A binder for this site on a Nudix hydrolase domain-containing protein from Halobacteria faced a mixed chemical surface. Aliphatic and aromatic side chains lay among histidines, carboxylates and arginines, so covering the nonpolar patches risked stripping water from polar groups without offering them new partners.

The target sequence was: MTEKSQDATTDTRTDSLTNLETLTDPARFRNHDGVRYEERTETHADADHYRAHSRGMAVVGVTAADSSVLVATHLEEPVALLPNARLEDGEGWLAAAERAVETLTDEPIDVGPPVLIRDLEHRLEGDDTAHTTSHTVIFEAAPEADGATAANLTARTTCNWDADWVHSFPDGCTATPERAAADIRLFLE

The starting minibinder, of 65 residues, was: PRYLVVDTNPPPAQADEHYNVGYIVVKREKLDDGSYRVVVESLQGSDEVTAEPDKDGKLDVEVEL

Folding the sequences together gives this model.
């Protein structure tokens, strides 16, 4: 249990529903109960490398009432991903999360609070001071419809990806990046 | 549109330290002249570039997704 940042927590608590809906500063959740916060450092040989890096991305675990989870599988490669989107200019993490879900389904989805935040510090070789920071925010979410199940929910096939509501990690998706697979497993079972 | 820099070199199996890990599918093919054709895909888009490795054999590419 943490008790840090009382002033920031107090301000955030006053706007908590509004701030959650926009989520513009994931670092505010560093000591928040109920949110797992992970820090990572990446070191780059070239400053142009991290100049191209976005502010981050949103990932969404959409779980239906029957415990099925919305997952996209690639049409050619054996890879499975949760709904996700890189932030566009001026976009907050919640808006990116909503856009990520809308890529894969027309079902109305309530995007809930973050459950895990990865704080990535990017450094140049030989310099132990972070040059820039990005965040991956993983949200939980659920269909708005009460009692919705895989049998009653729809998902979309896009140009390269087929989405579906699954009860287990998709068979044969053995080339799924380890981090992406771990994110899917957060919401299964 | 913003560029994404993707490290297309095989990371160590347990390593999750490159930002091209996670939510990007990377496919690369070495061409007869020693350059690579690289396809990078996300849920939102894809890009294909041809790139040459640096003097250490590393291949980082800039893509628009």
């Amino acid at each position: 249990m943490t008790e840090k940042s009382q002033d920031a927590t107090t301000d955030t608590r006053t706007d908590s529903l509004t701030n959650l809906e926009t989520l513009t500063d994931p670092a505010r959740f560093r000591n928040h109960d109920g949110v797992r916060y992970e820090e990572r450092t990446e070191t780059h040989a070239d400053a142009d490398h991290y100049r191209a890096h976005s502010r981050g991305m949103a990932v969404v675990g959409v779980t239906a009432a029957d415990s099925s989870v919305l997952v996209a599988t690639h049409l050619e490669e054996p890879v499975a991903l949760l709904p996700n989107a890189r932030l566009e200019d001026g976009e907050g993490w919640l808006a990116a999360a909503e856009r990520a879900v809308e890529t894969l389904t027309d079902e109305p989805i309530d995007v809930g609070p973050p459950v895990l935040i990865r704080d990535l510090e990017h450094r140049l070789e030989g310099d132990d001071t972070a040059h820039t920071t990005s965040h991956t925010v993983i949200f939980e979410a659920a269909p708005e419809a009460d009692g919705a199940t895989a049998a009653n929910l729809t998902a979309r096939t896009t140009c390269n990806w087929d989405a579906d509501w699954v009860h287990s990690f998709p068979d044969g998706c053995t080339a799924t990046p380890e981090r992406a697979a771990a994110d899917i497993r957060l919401f299964l079972e | 549109p913003r560029y994404l820099v993707v490290d297309t070199n095989p990371p160590p199996a347990q390593a999750d330290e490159h930002y091209n890990v996670g939510y990007i599918v990377v496919k690369r093919e070495k061409l007869d002249d020693g350059s690579y054709r690289v396809v990078v895909e996300s849920l939102q888009g894809s890009d294909e570039v041809t790139a040459e490795p640096d003097k250490d054999g590393k291949l980082d590419v800039e893509v628009e997704l």

All structures and effects were obtained by computation, and none was measured experimentally. Each design added mutations to the template, meaning the best binder up to that point.

## Design 1

Judged against the template, E17Y+H18D+Y19P conferred essentially no change in predicted binding. All three positions had been peripheral. In a shifted pose, binder Tyr17 lay against target Leu81, Pro177 and Ala180, and the binder's Pro19 backbone hydrogen-bonded to target Thr136, while Asp18 found no partner. Binder Tyr23 lost target Met57 and Val59, possibly offsetting these gains. The template was retained.

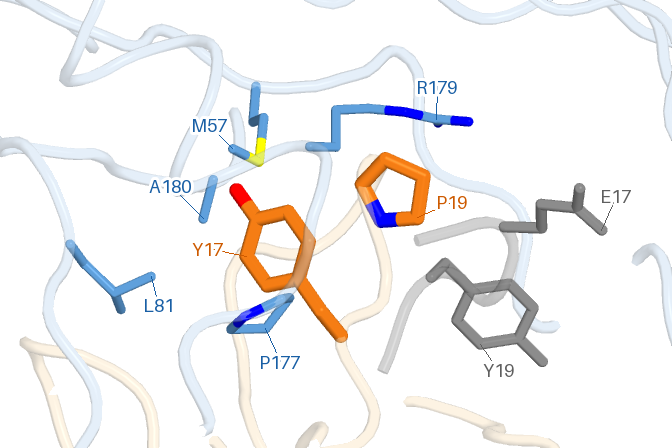
E17Y and Y19P (old side chains gray, new orange) near target Leu81, Pro177 and Ala180 (blue), with the old binder overlaid on the new pose. The close-ups each come from a single predicted structure, whose polar contacts are dashed; the text follows the consensus of the predictions, so the two can differ.

## Design 2

Under R2K+Y19P+Y23F, modelled binding was largely unaffected, and the template stood. Binder Lys2 still touched target Arg86 but lacked arginine's salt bridge to target Asp89. Binder Phe23 lost tyrosine's packing and its hydrogen bond to target Asp183. New contacts in the altered pose, including binder Pro19 against target Leu120, may have compensated.

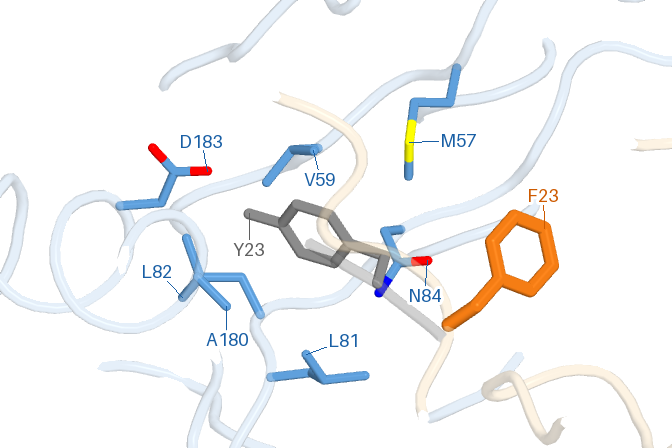
Y23F beside target Met57, Leu81, Asn84 and Asp183.

## Design 3

When H18K+N20D+E41Y was introduced, predicted binding went up. Binder Asp20, at a previously unengaged loop position, formed a salt bridge with target Arg179. On strand 4, Tyr41 gave up glutamate's hydrogen bond to target His74 but rested against both that histidine and target Asn160. Binder Lys18 remained peripheral. Either the charge pair or the ring could have helped, and all three mutations entered the template.

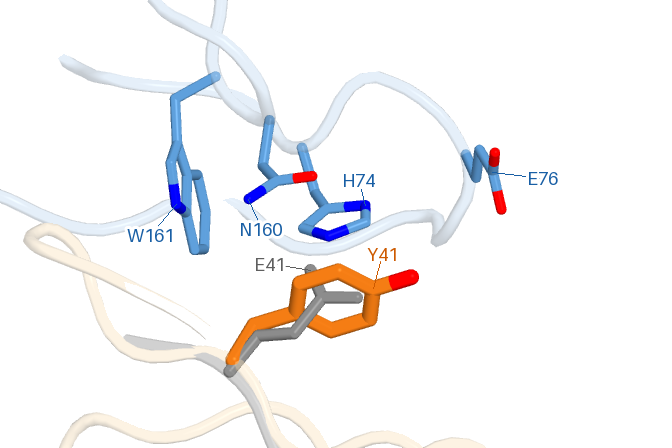
E41Y beside target His74, Asn160 and Trp161.

## Design 4

P10L+D16I+V21L was predicted to be beneficial relative to the template, and was carried forward. Binder positions 10 and 16 made no lasting contact before or after. Loop residue Val21 had only grazed the target, whereas Leu21 settled against target Gly56 and Met57 as the pose moved. Its longer reach was a plausible cause, although it was not tested alone.

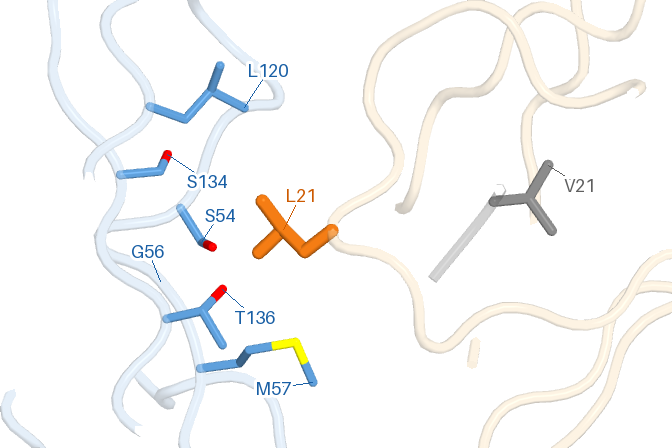
V21L near target Gly56 and Met57, with the old binder overlaid on the new pose.

## Design 5

Compared with the template, Y41G conferred greatly diminished binding in the model and was discarded. Glycine left nothing to cover target His74 and Asn160, and the binder moved, detaching its Leu21 from target Gly56 and Met57. The ring probably steadied the pose, though glycine may also have loosened the strand.

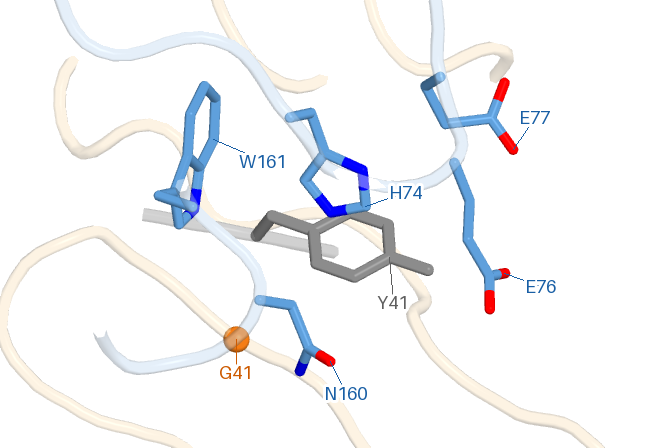
Y41G beside target His74 and Asn160.

## Design 6

Under Y23M, computed binding was far worse, so tyrosine stayed on binder strand 3. Methionine preserved contact with target Met57, Leu81 and Asn84, but lost Val59, Ala180 and the hydrogen bond to Asp183. A flexible chain apparently substituted poorly for the ring. Because phenylalanine had been tolerated alongside other mutations, the missing hydroxyl might not explain the whole loss.

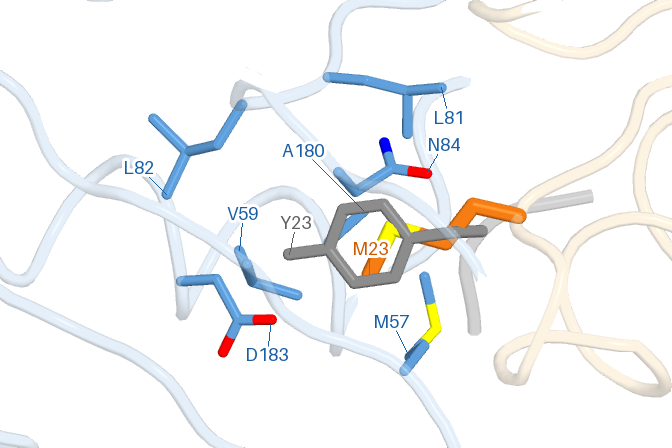
Y23M among target Met57, Val59, Ala180 and Asp183.

## Design 7

With A13R+I24Y+K27R in place, predicted binding stayed about level. Binder Arg13 and Tyr24, at formerly marginal positions, gained a salt bridge to target Glu178 and a hydrogen bond to target Arg86, respectively. Binder Arg27 paired with target Glu76 and Glu77, where lysine had bridged only to Glu76. These polar interactions perhaps just repaid their desolvation cost, and none of the mutations was kept.

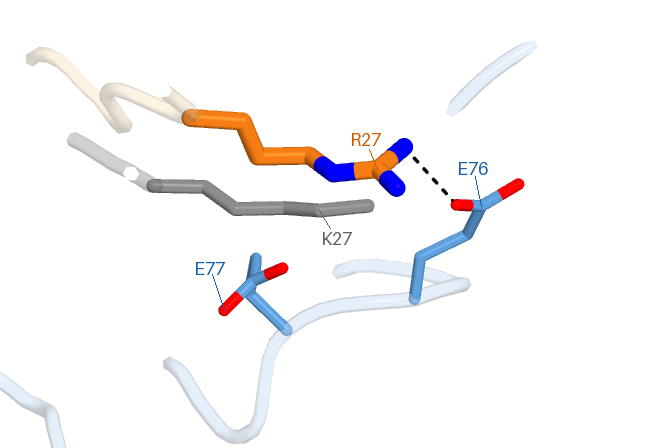
K27R beside target Glu76 and Glu77.

## Design 8

A13E+I24M+S42D was expected to be strongly detrimental and was not adopted. Replacing binder Ala13 with glutamate brought a negative charge near target Glu178. Binder Asp42 lost serine's backbone hydrogen bond to target Trp161, while Met24, like isoleucine, scarcely reached the target. Repulsion and the broken bond were both plausible causes, but could not be separated.

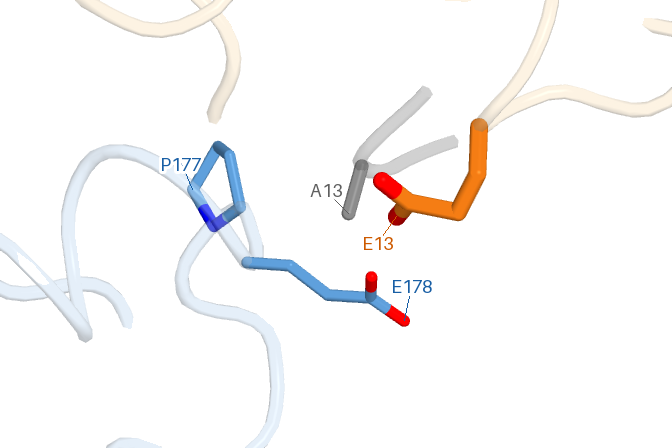
A13E near target Pro177 and Glu178, with the old binder overlaid on the new pose.

## Design 9

Judged against the template, Q44M conferred diminished predicted binding and was set aside. Binder loop residue Gln44 had hydrogen-bonded to the backbone of target Asn84. Methionine still touched target Ala85 and added Ala100 and Thr103, but the extra nonpolar contact seemingly could not replace the amide's bond.

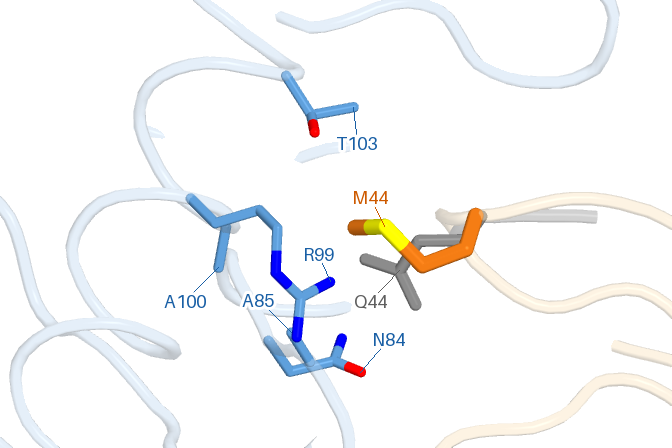
Q44M among target Asn84, Ala85, Ala100 and Thr103.

## Design 10

Under R2W+L43K+Q44V, predicted binding was far worse, and the template remained. No reliable pose emerged, leaving only the old contacts as evidence. Binder Arg2 had lain against target Arg86, and binder Leu43 against a largely nonpolar patch including target Pro83, Leu104 and Trp161. Lysine would bring charge into that patch, and valine could not reproduce the amide of binder Gln44.

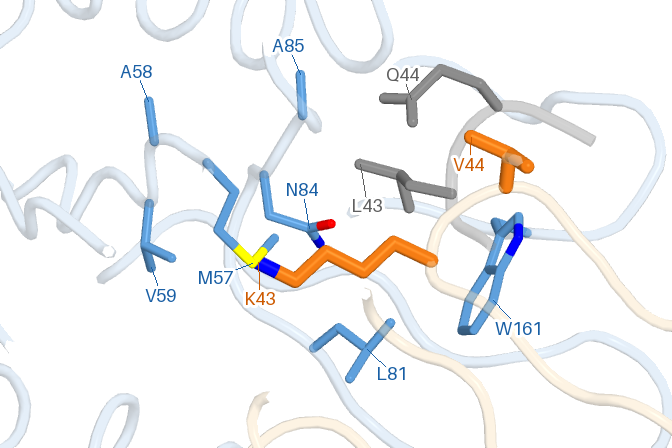
L43K and Q44V near target Asn84, Ala85 and Trp161, with the variant overlaid on the earlier pose.

## Design 11

When L21I was made, modelled binding went down, so leucine was retained. Binder Ile21 kept target Met57 and exchanged Gly56 for Leu120 and Thr136, while binder Leu43 lost target Thr103 and Leu104. Since the two side chains are isomers, the penalty more likely reflected branching near the loop backbone than hydrophobicity.

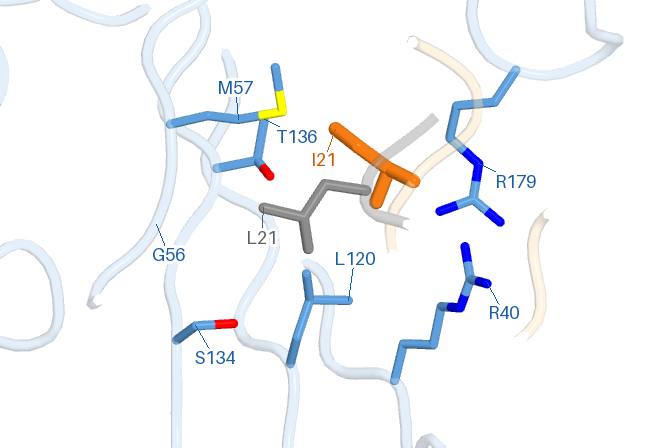
L21I among target Gly56, Met57, Leu120 and Thr136.

## Design 12

D60P was computed to be detrimental relative to the template and was dropped. Binder Asp60, on strand 6, had only brushed target His49, and proline made no persistent contact. That small difference explained little, but proline lacks a backbone NH and may have disturbed the strand.

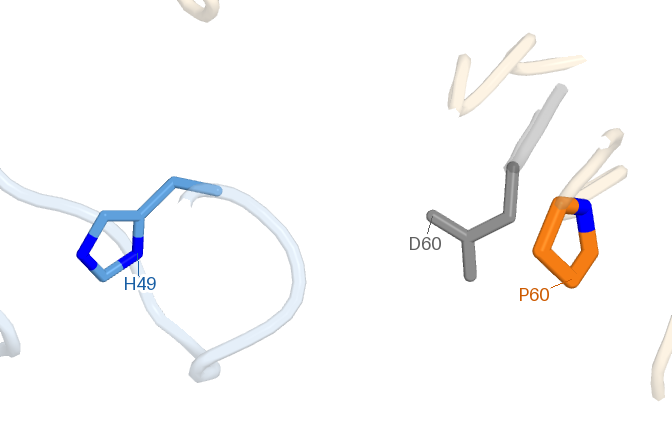
D60P near target His49.

## Design 13

Against the template, Y3F+Q14N+K27R conferred no appreciable change in predicted binding and was not kept. Binder Phe3 added target Arg51 to its Ala52 contact, binder Asn14 was unengaged, and binder Arg27 again paired with target Glu76 and Glu77. Any gain may have been cancelled when binder Leu21 left target Gly56 and Met57.

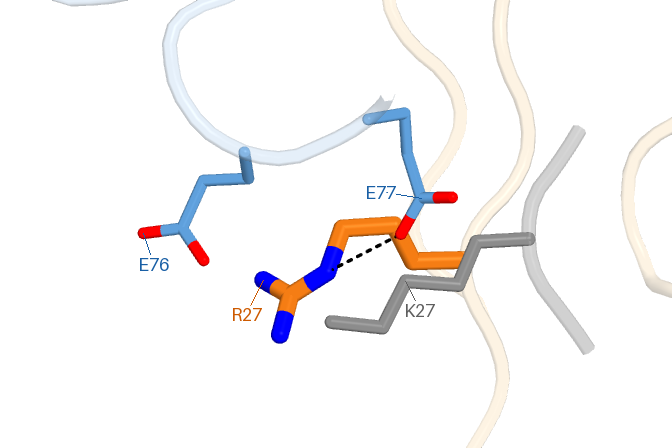
K27R with target Glu76 and Glu77.

## Design 14

Under K18H, predicted binding was far better, and this design became the template. Local contacts did not explain it: binder Lys18 had skimmed target Thr43 and His44, and histidine had no stable partner. The pose changed, however, bringing binder Ala13 onto target Glu77 and binder Ala15 onto target Val79 and Pro177, while binder Leu21 left target Gly56 and Met57. The loop mutation presumably acted indirectly, by reseating the binder.

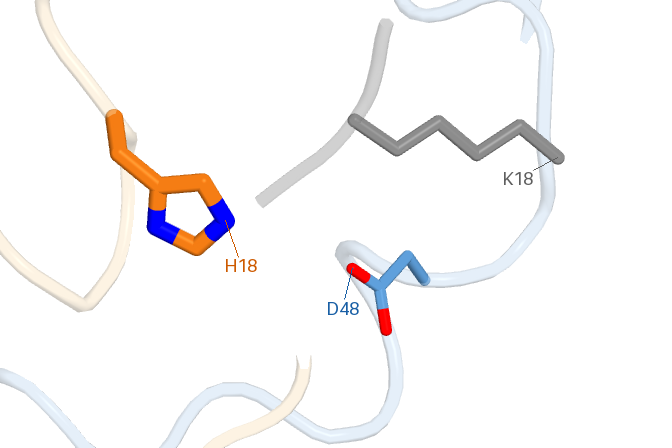
K18H with target Asp48, the old binder overlaid on the new pose.

## Design 15

When L4D+L43F+S46H was introduced, computed binding fell sharply, and the mutations were rejected. Binder position 4 remained unengaged, binder Phe43 added target Ala72, Leu82 and Leu104 to leucine's contacts, and binder His46 hydrogen-bonded to target Asn160, which serine had only grazed. However, binder Asp20 lost its hydrogen bond to the target's His53 backbone, and binder Tyr23 lost target Asn84. The added bulk may have disturbed these interactions, though no single mutation could be blamed.

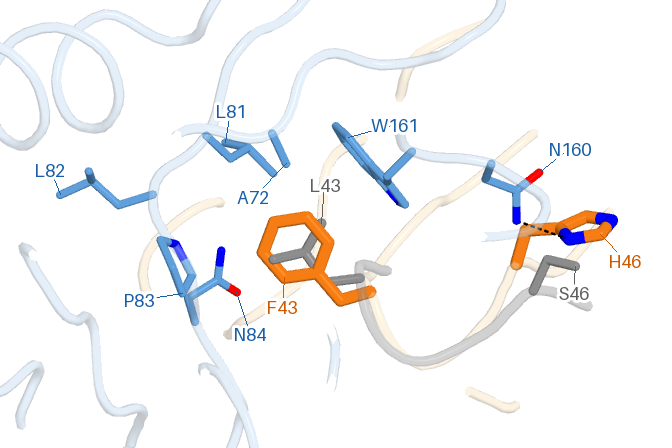
L43F and S46H among target Ala72, Leu82, Asn160 and Trp161.

## What the predictions favored

The best binder was design 14, which carried P10L+D16I+H18H-neutral reversion at position 18 aside, the mutations N20D+V21L+E41Y; that is, K18H restored the starting histidine, leaving P10L+D16I+N20D+V21L+E41Y as the net change. It was predicted to bind far better than the starting minibinder.

Its sequence was: PRYLVVDTNLPPAQAIEHYDLGYIVVKREKLDDGSYRVVVYSLQGSDEVTAEPDKDGKLDVEVEL

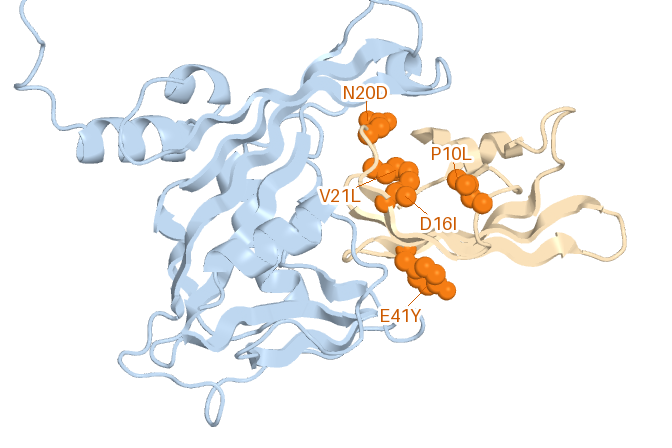
The final complex, with the target pale blue, the binder pale orange and side chains differing from the start as orange spheres.

The predictions favored an interface built on binder strands 3 and 4 and the following loop. It used tyrosine at binder position 23 to cover target Met57, Leu81 and Ala180 and bond to Asp183, and another at 41 against target His74 and Asn160. Binder Ser42 supplied a backbone hydrogen bond to target Trp161, binder Leu43 a moderately sized nonpolar group, and binder Gln44 an amide for the target's Asn84 backbone.

Histidine was preferred to lysine at binder position 18, in a pose where binder Tyr19 and Asp20 bonded to the target backbone at Asp48 and His49, and at His53 and Ser54, respectively. Leucine was preferred to isoleucine at binder position 21, although that comparison used an earlier pose.

Within the binder, the predictions disfavored glycine at 41, methionine at 23 or 44, and proline at 60, as well as combinations placing acids at 13 and 42, or lysine or phenylalanine at 43. Designs with additional salt bridges to the target's glutamates brought no clear predicted gain.